# Minibinder design review: choline dehydrogenase from Pseudonocardiaceae

Target sequence: MRGMTRRTAIAGMVAALMLGLTAAGTAAPATVDKTPGEPYKRTELYFGGNKPDGSPITPADFELFLDKEVTPAFPDGLTWLEGHGQWKGGKEDSYVLILLYPYDKRGASREIEEIRSDYKKQFQQQSVLRSDSVERVSF

Starting binder: SNVHIELVLFPSGGKVYIYAYVVDEDDDVPAKGLQVADDTPDAVSAGIASVVRKLIAKYRKQLQ

Predicted complex (target, then binder):
């Protein structure tokens, strides 16, 4: 069991811009220094923790799903959390998978969409929420 | 269907690190580039133009 750690988010401005650039402004000379870190993508997937009949999708069920369907595509590591939520006054379990991977990881979006599809099929879920962000990551 | 360029800007130490990525219709990244600019609007705008132009040329060469 891992110990509890406090996370300090490294703040940086990340913008995915589709710019129609005008060739305006003065070009500055490039200075080649060590980078402060590289862009990574962070994908959060939110999985329902109950089947349609209300029976639980257990942590053991979820870990087996991860081992079979996620780890092969993201072998460098993953983090997951068990969550507890409320829906129309009823409690629901959930799982959050956090994937952190290089911006240029080949096939990442395809693999993530397959993971979402496989979970929906295996556990009769209507949706798996996907949230993406870009992070500055250094090791 | 749509090939495009995505930009990621990281300010650090009075500079802006401008990462540029060609993203193809499969969401793969066949080409990338980096430009460093002073942290001013004019320098960043020029840096973006420079890295995008270089990246387009690089990607076109790969398609030959």
């Amino acid at each position: 069991m891992r110990g509890m750690t406090r996370r300090t988010a490294i703040a940086g401005m990340v913008a995915a811009l589709m710019l129609g650039l005008t060739a305006a402004g003065t070009a500055a000379p490039a200075t080649v220094d060590k980078t402060p870190g590289e862009p990574y993508k962070r994908t959060e997937l939110y999985f329902g923790g109950n089947k349609p009949d209300g029976s639980p999708i257990t942590p053991a069920d979820f870990e087996l799903f991860l081992d079979k369907e996620v780890t092969p595509a993201f072998p460098d590591g993953l983090t997951w959390l068990e969550g507890h939520g409320q829906w129309k006054g009823g409690k629901e379990d959930s799982y959050v998978l956090i994937l952190l991977y290089p911006y240029d990881k080949r096939g990442a979006s395809r693999e993530i969409e397959e993971i979402r599809s496989d979970y929906k099929k295996q556990f009769q879920q209507q949706s798996v929420l996907r949230s993406d962000s870009v992070e500055r990551v250094s090791f | 269907s749509n090939v495009h360029i995505e930009l990621v800007l990281f300010p650090s130490g009075g500079k802006v690190y401008i990462y540029a990525y060609v993203v193809d219709e499969d969401d793969d990244v066949p080409a990338k580039g980096l430009q460093v600019a002073d942290d001013t609007p004019d320098a960043v705008s020029a840096g973006i133009a420079s890295v995008v132009r270089k990246l387009i040329a690089k990607y076109r060469k790969q398609l030959q």

All structures and binding outcomes described here were computed, and none was measured.

## The first strand and its neighbours

Round 1 built the Ile5Met, Tyr21Glu variant from the starting binder. It was predicted to bind far more weakly, and the model could not place it reliably. On the binder, Ile5 had only grazed the target's Leu17, while Tyr21, on the second strand, had rested against the target's Pro39 and Tyr103. Replacing that ring with a charge beside a largely nonpolar patch was the likelier cause, though the two substitutions were not separated.

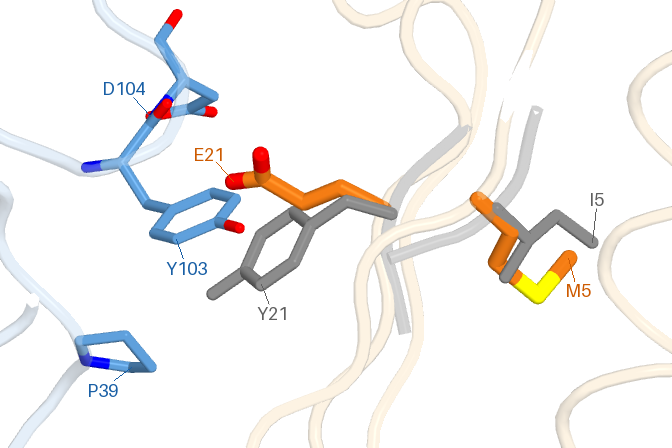
Ile5Met and Tyr21Glu laid onto the earlier pose near the target's Pro39, Tyr103 and Asp104, with old side chains gray, new ones orange and target residues blue. Each close-up shows one of several predicted models, with close polar atoms joined by dashes; some don't hold up in repeat predictions, and the text doesn't count them.

In round 2, Pro11Ile with Ile56Val was an affinity-enhancing change in the model. Binder Pro11 had made a backbone hydrogen bond to the target's Arg136, which Ile11 merely brushed. In the binder's helix, Val56 came lightly against the target's Leu21, where Ile56 had held no lasting contact. Isoleucine generally suits a strand better than proline, but the contacts did not explain the gain. Both substitutions entered the working design.

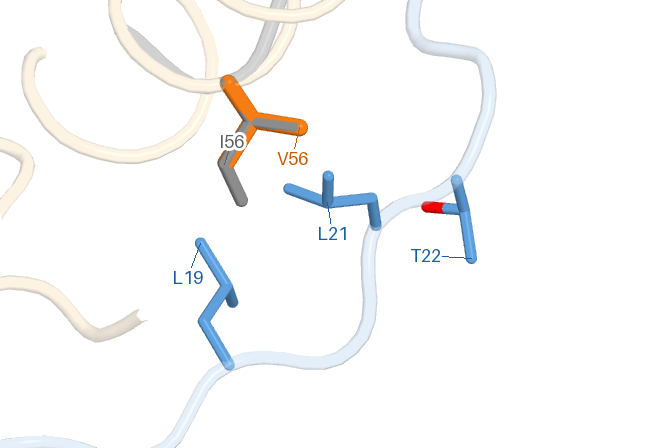
Ile56Val near the target's Leu19, Leu21 and Thr22.

Following Ile5Val and Phe10Ile in round 3, predicted affinity decreased relative to the working design. Binder Phe10 had spread across the target's Gly12, Glu38, Pro39 and Arg136. In a shifted pose, Ile10 reached only Pro39 and Arg136, suggesting that a branched chain covered this surface less well than a flat ring. Binder Val5 also lost Ile5's backbone hydrogen bond with the target's Leu17 and its packing on Leu19.

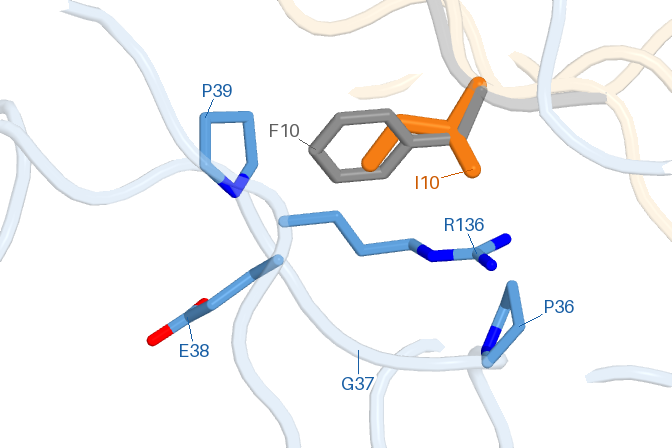
Phe10Ile beside the target's Pro36 to Pro39 and Arg136.

Round 4 combined Phe10His, Lys54Ala and Val56Leu, and modelled binding deteriorated sharply, leaving no dependable pose. The binder's helix residues had been marginal, with Lys54 skimming the target's Thr26 and Ala28, and Val56 its Leu21. Suspicion therefore fell on position 10, where histidine offered a smaller, more polar ring, although changes within the helix could have contributed.

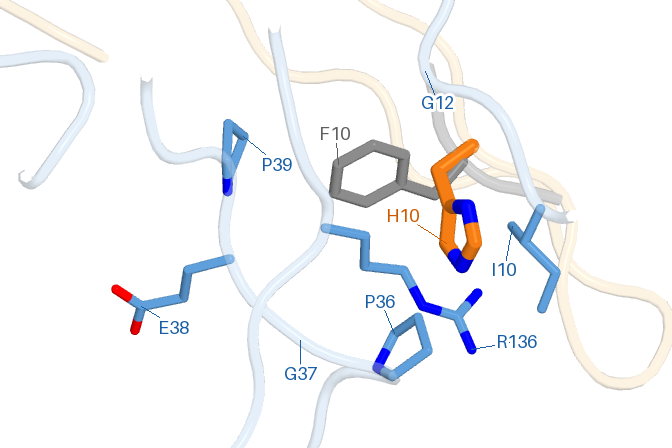
Phe10His laid onto the earlier pose, near the target's Glu38, Pro39 and Arg136.

The affinity of round 5's Ile5Leu, Phe10Gln, Val29Tyr variant was estimated to be lower than the working design's. Binder Gln10 packed only on the target's Pro36, Leu5 lost contact, and Tyr21 slid from the target's Pro39 toward Asp104. In the binder's loop, Tyr29 kept Val29's contact with the target's Asp104, added Tyr103 and hydrogen-bonded to Lys41. Binder Ile11 gained a backbone hydrogen bond to the target's Arg136, and Asp28 a salt bridge to its Arg110. These polar gains apparently did not repay the lost packing.

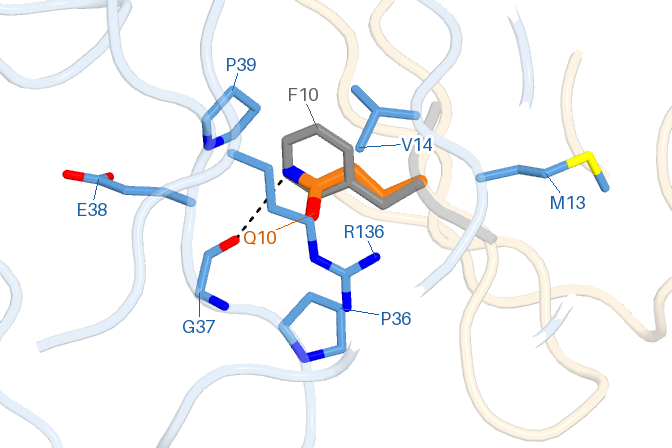
Phe10Gln beside the target's Pro36 to Pro39 and Arg136.

The computed binding verdict for round 6, Phe10Trp with Ile11Glu, was that it worsened. Binder Trp10 still covered the target's Glu38, Pro39 and Arg136, exchanging Gly12 for Gly37 as the pose moved. Glu11 only grazed the target's Met4 and Arg136, forming no salt bridge. The larger ring may have fitted less well, or glutamate may have suited the strand poorly. Phe10 stayed in the working design.

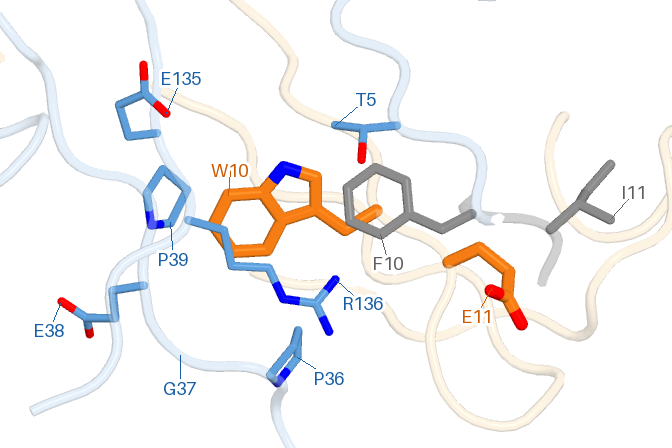
Phe10Trp and Ile11Glu near the target's Glu38, Pro39, Glu135 and Arg136.

## The binder's loop and central strands

Round 7 built Asp28Ser, Lys32Arg from the working design, and the variant was predicted to be the weaker binder. Binder Asp28 had hydrogen-bonded to the backbone of the target's Gly107, whereas Ser28 just brushed Arg106. On the third strand, Arg32 kept Lys32's salt bridge to the target's Asp104 and added one to Glu38, but no longer packed on Asp104. The pose shifted, bringing binder Tyr21 against that aspartate. Extra charge pairing was not enough, perhaps because the loop had lost an anchor.

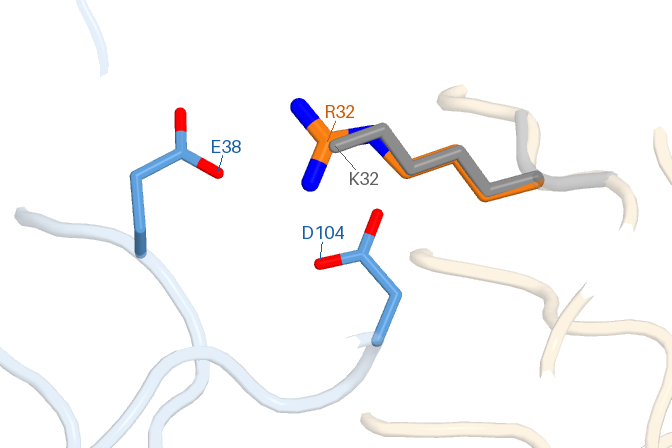
Lys32Arg with the target's Glu38 and Asp104.

In round 8, Val8Tyr, Tyr17Leu and Lys54Tyr together reduced predicted affinity greatly, and the binder adopted a different pose. Its Tyr8 retained Val8's contacts with the target's Pro39, Tyr103 and Val134, even adding a hydrogen bond to Tyr103. Leu17 met the target's Val32 instead of Thr35 and Pro36, and Tyr54 made no steady contact. Extra bulk at position 8 and the missing ring at 17 were both plausible reasons for the rearrangement.

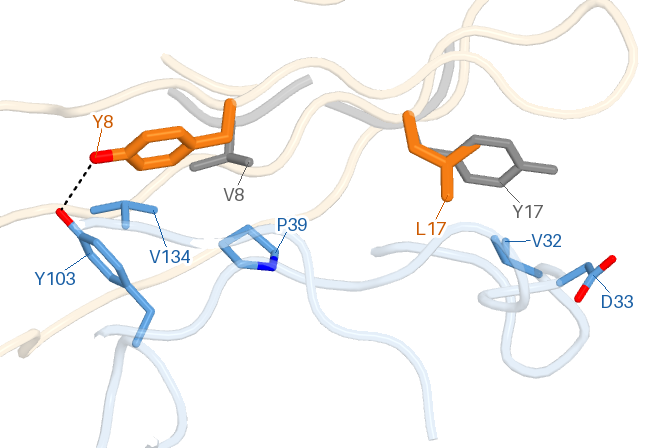
Val8Tyr and Tyr17Leu with the target's Val32, Pro39, Tyr103 and Val134.

## Around the target's Val32, Glu38 and Pro39

Following Tyr19Phe, Val23Met and Leu34Arg in round 9, predicted affinity increased. Binder Phe19 gave up the tyrosine's hydrogen bond to the backbone of the target's Gly37, but packed on Thr35 as well as Pro39. Met23 reached the target's Tyr103, where the shorter valine had made no steady contact. Arg34 preserved leucine's packing on the target's Val32 and added a salt bridge to Glu38, a pairing suited to its long nonpolar stem and charged tip. Binder Tyr17 also gained the target's Val32. No single substitution could be credited, and all three were carried forward.

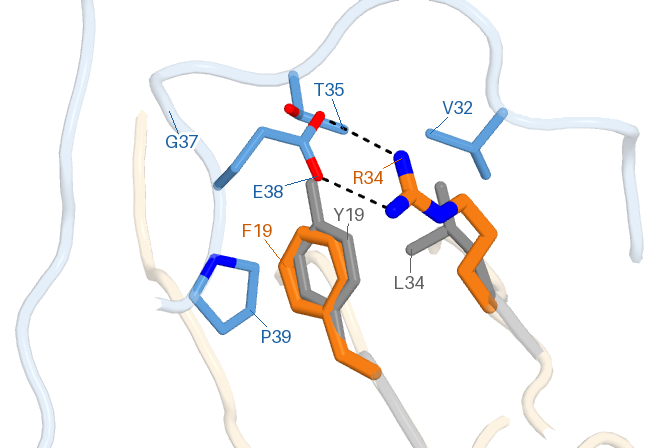
Tyr19Phe and Leu34Arg with the target's Val32, Thr35, Gly37, Glu38 and Pro39.

Round 10 introduced Ile11Pro, Phe19Tyr and Arg34Leu, and modelled binding deteriorated relative to the working design. Binder Pro11 and Tyr19 recovered their hydrogen bonds to the target's Arg136 and Gly37, but Leu34 lost contact. As the pose shifted, binder Tyr17 left the target's Val32 and Thr35, Tyr19 lacked Phe19's packing on Thr35, and Lys32 stopped packing on Asp104. This suggested that the packing and the Glu38 salt bridge outweighed the restored hydrogen bonds.

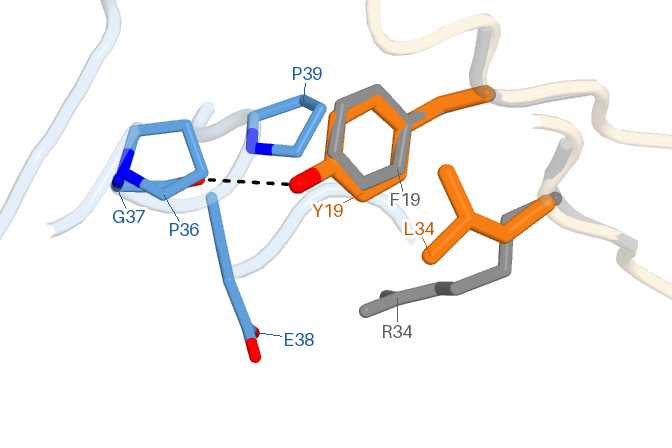
Phe19Tyr and Arg34Leu near the target's Pro36, Gly37, Glu38 and Pro39.

The affinity of round 11's Phe19Tyr, Val29Ala variant was estimated to be far below the working design's. Binder Tyr19 lay on the target's Glu38 and Pro39, away from Thr35 and without a hydrogen bond. Ala29 still met the target's Asp104. In the shifted pose, binder Tyr17 and Arg34 both left the target's Val32, and Tyr17 also left Thr35. The repeated loss around Thr35 hinted that the hydroxyl at position 19 disturbed the seating, though the smaller Ala29 may have shared the blame.

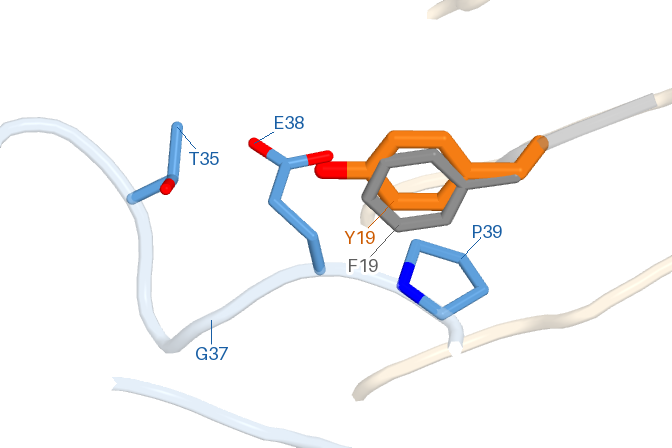
Phe19Tyr with the target's Thr35, Gly37, Glu38 and Pro39.

For round 12, with Arg34Asn, Val36Ile and Ala37Ile on the third strand, the computed verdict was that binding worsened. None of the new residues held a contact. Binder Asn34, short and neutral, replaced neither the salt bridge to the target's Glu38 nor the packing on Val32. Ile36 lost valine's contact with that same Val32, while position 37 had been out of contact already. With the pose displaced, binder Tyr17 also left the target's Val32, and Phe19 its Thr35, suggesting that these contacts depended on one another.

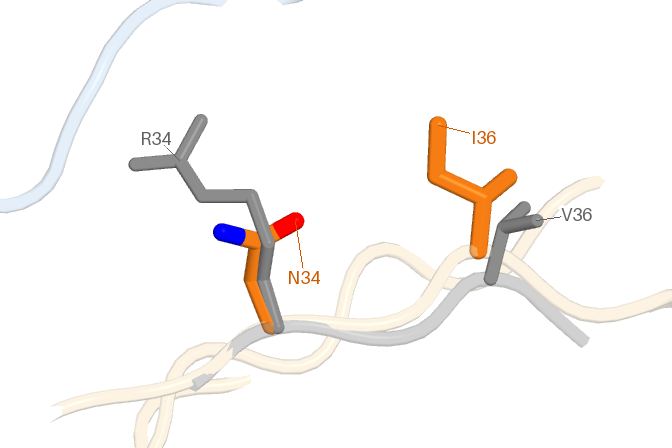
Arg34Asn and Val36Ile, with no target residue close enough to be drawn.

Round 13 built Val8Ile, Tyr21Val from the working design, giving a much weaker predicted binder. Its Ile8 kept valine's partners, the target's Pro39, Tyr103 and Val134, but Val21 retained only Tyr103 and lost Pro39. The pose moved, so that binder Asp27 met the target's Ser109 while Tyr17, Arg34 and Val36 all came off its Val32. As in round 1, removing the ring at position 21 accompanied a large decline, although added bulk at position 8 was also a possible cause.

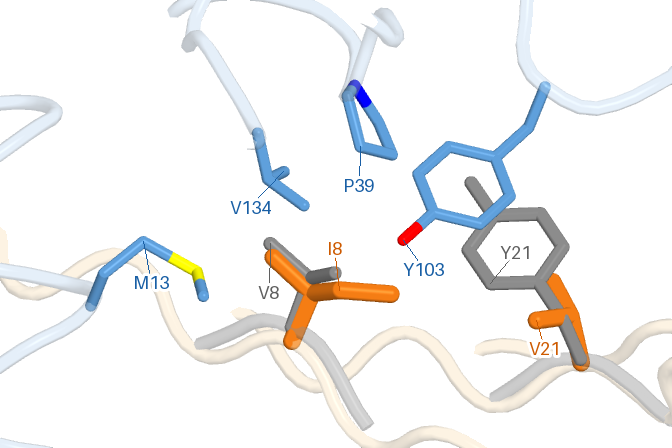
Val8Ile and Tyr21Val with the target's Pro39, Tyr103 and Val134.

## The third strand and the helix

In round 14, Gln35Glu with Ala43Asn was affinity-neutral in the model. Binder Gln35 had skimmed the target's Ala28, Pro29, Ala30 and Val32, and Glu35 settled on Ala30, a nonpolar residue with little to offer a charge. Position 43, in the binder's helix, had no lasting contact either way. Neither substitution was kept.

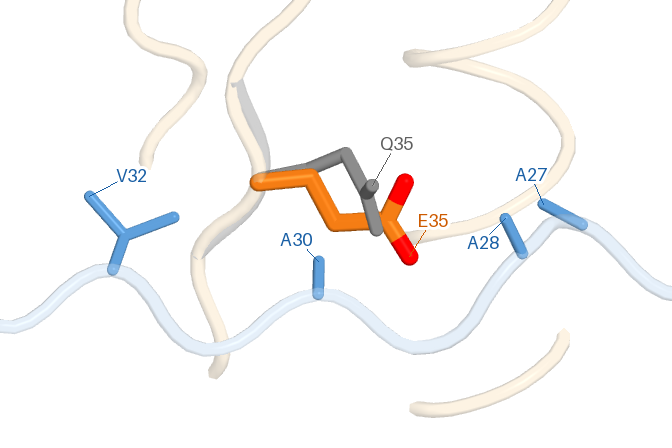
Gln35Glu near the target's Ala27, Ala28, Ala30 and Val32.

Following Lys32Gln and Gln35Met in round 15, predicted affinity increased. Binder Gln32 hydrogen-bonded to the target's Asp104 in place of lysine's salt bridge and packing, so a charge was evidently not essential there. Met35 packed on the target's Pro29, and its flexible, nonpolar chain probably suited that stretch better than glutamine or glutamate. A shift in pose also brought binder Val29 onto the target's Tyr103. Both substitutions joined the working design, their separate contributions unresolved.

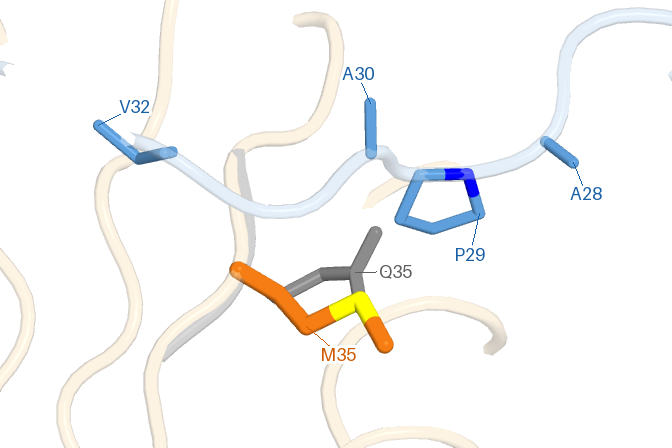
Gln35Met with the target's Ala28, Pro29, Ala30 and Val32.

Round 16 placed Ser45Gln and Val52Thr in the binder's helix, and modelled binding remained essentially unchanged despite a shift in pose. Neither original residue had held the target. Gln45 just reached the target's Thr22 and Thr52 stayed out of contact, consistent with these positions contributing little. The working design was retained.

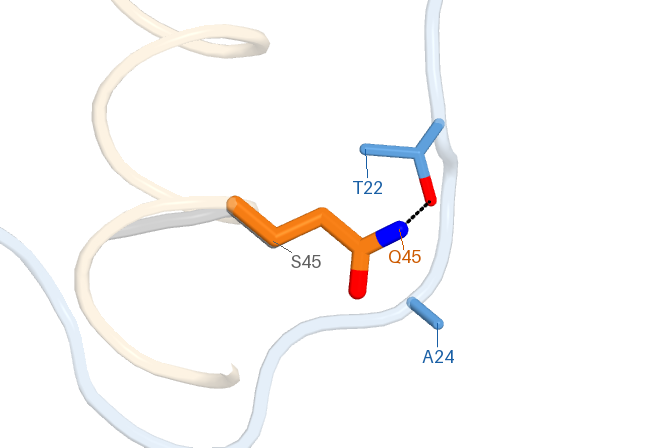
Ser45Gln near the target's Thr22 and Ala24.

## What the target wants from a binder

The best design came from round 15 and carried Pro11Ile, Tyr19Phe, Val23Met, Lys32Gln, Leu34Arg, Gln35Met and Ile56Val. It was predicted to bind far better than the starting binder, with a confidently modelled interface.

Its sequence: SNVHIELVLFISGGKVYIFAYVMDEDDDVPAQGRMVADDTPDAVSAGIASVVRKLVAKYRKQLQ

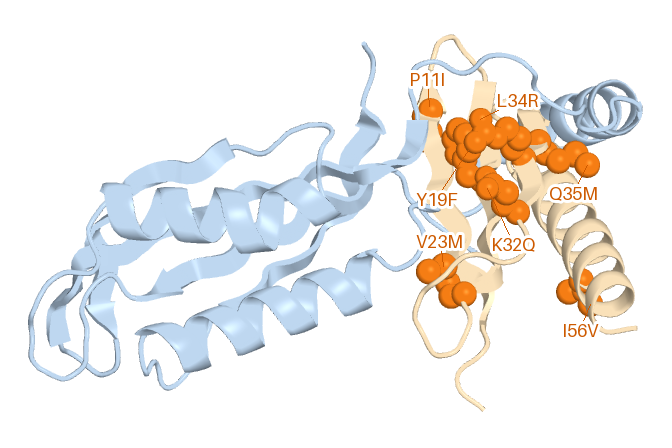
The final complex, with the target pale blue, the binder pale orange and side chains that differ from the start as orange spheres.

The predictions favored a largely nonpolar, aromatic binder sheet centred on the target's Pro39 and Tyr103. Compact Val8 and aromatic Tyr21 met both residues, while Met23 and Val29 added packing on Tyr103, and Glu6 hydrogen-bonded to it. Binder Phe10 covered the target's Pro36 to Pro39 and Arg136, Tyr17 lay along Val32, Thr35 and Pro36, and Phe19 spanned Thr35 and Pro39.

Around that core, the model favored a long, positive side chain at binder position 34 for the target's Glu38, a hydrogen-bond donor at 32 for Asp104, and Asp28 for the Gly107 backbone. Nonpolar Met35 and Val36 suited the target's Pro29, Ala30 and Val32, with Val36 also making a backbone hydrogen bond to Ala30.

Since substitutions always came in groups, these preferences remained inferences. The predictions argued against replacing the binder's Phe10, Tyr17 or Tyr21, enlarging Val8, restoring the hydroxyl at 19 or shortening Arg34. Above all, they disfavored gaining a hydrogen bond or salt bridge at the cost of packing along the target's Val32 to Pro39 stretch.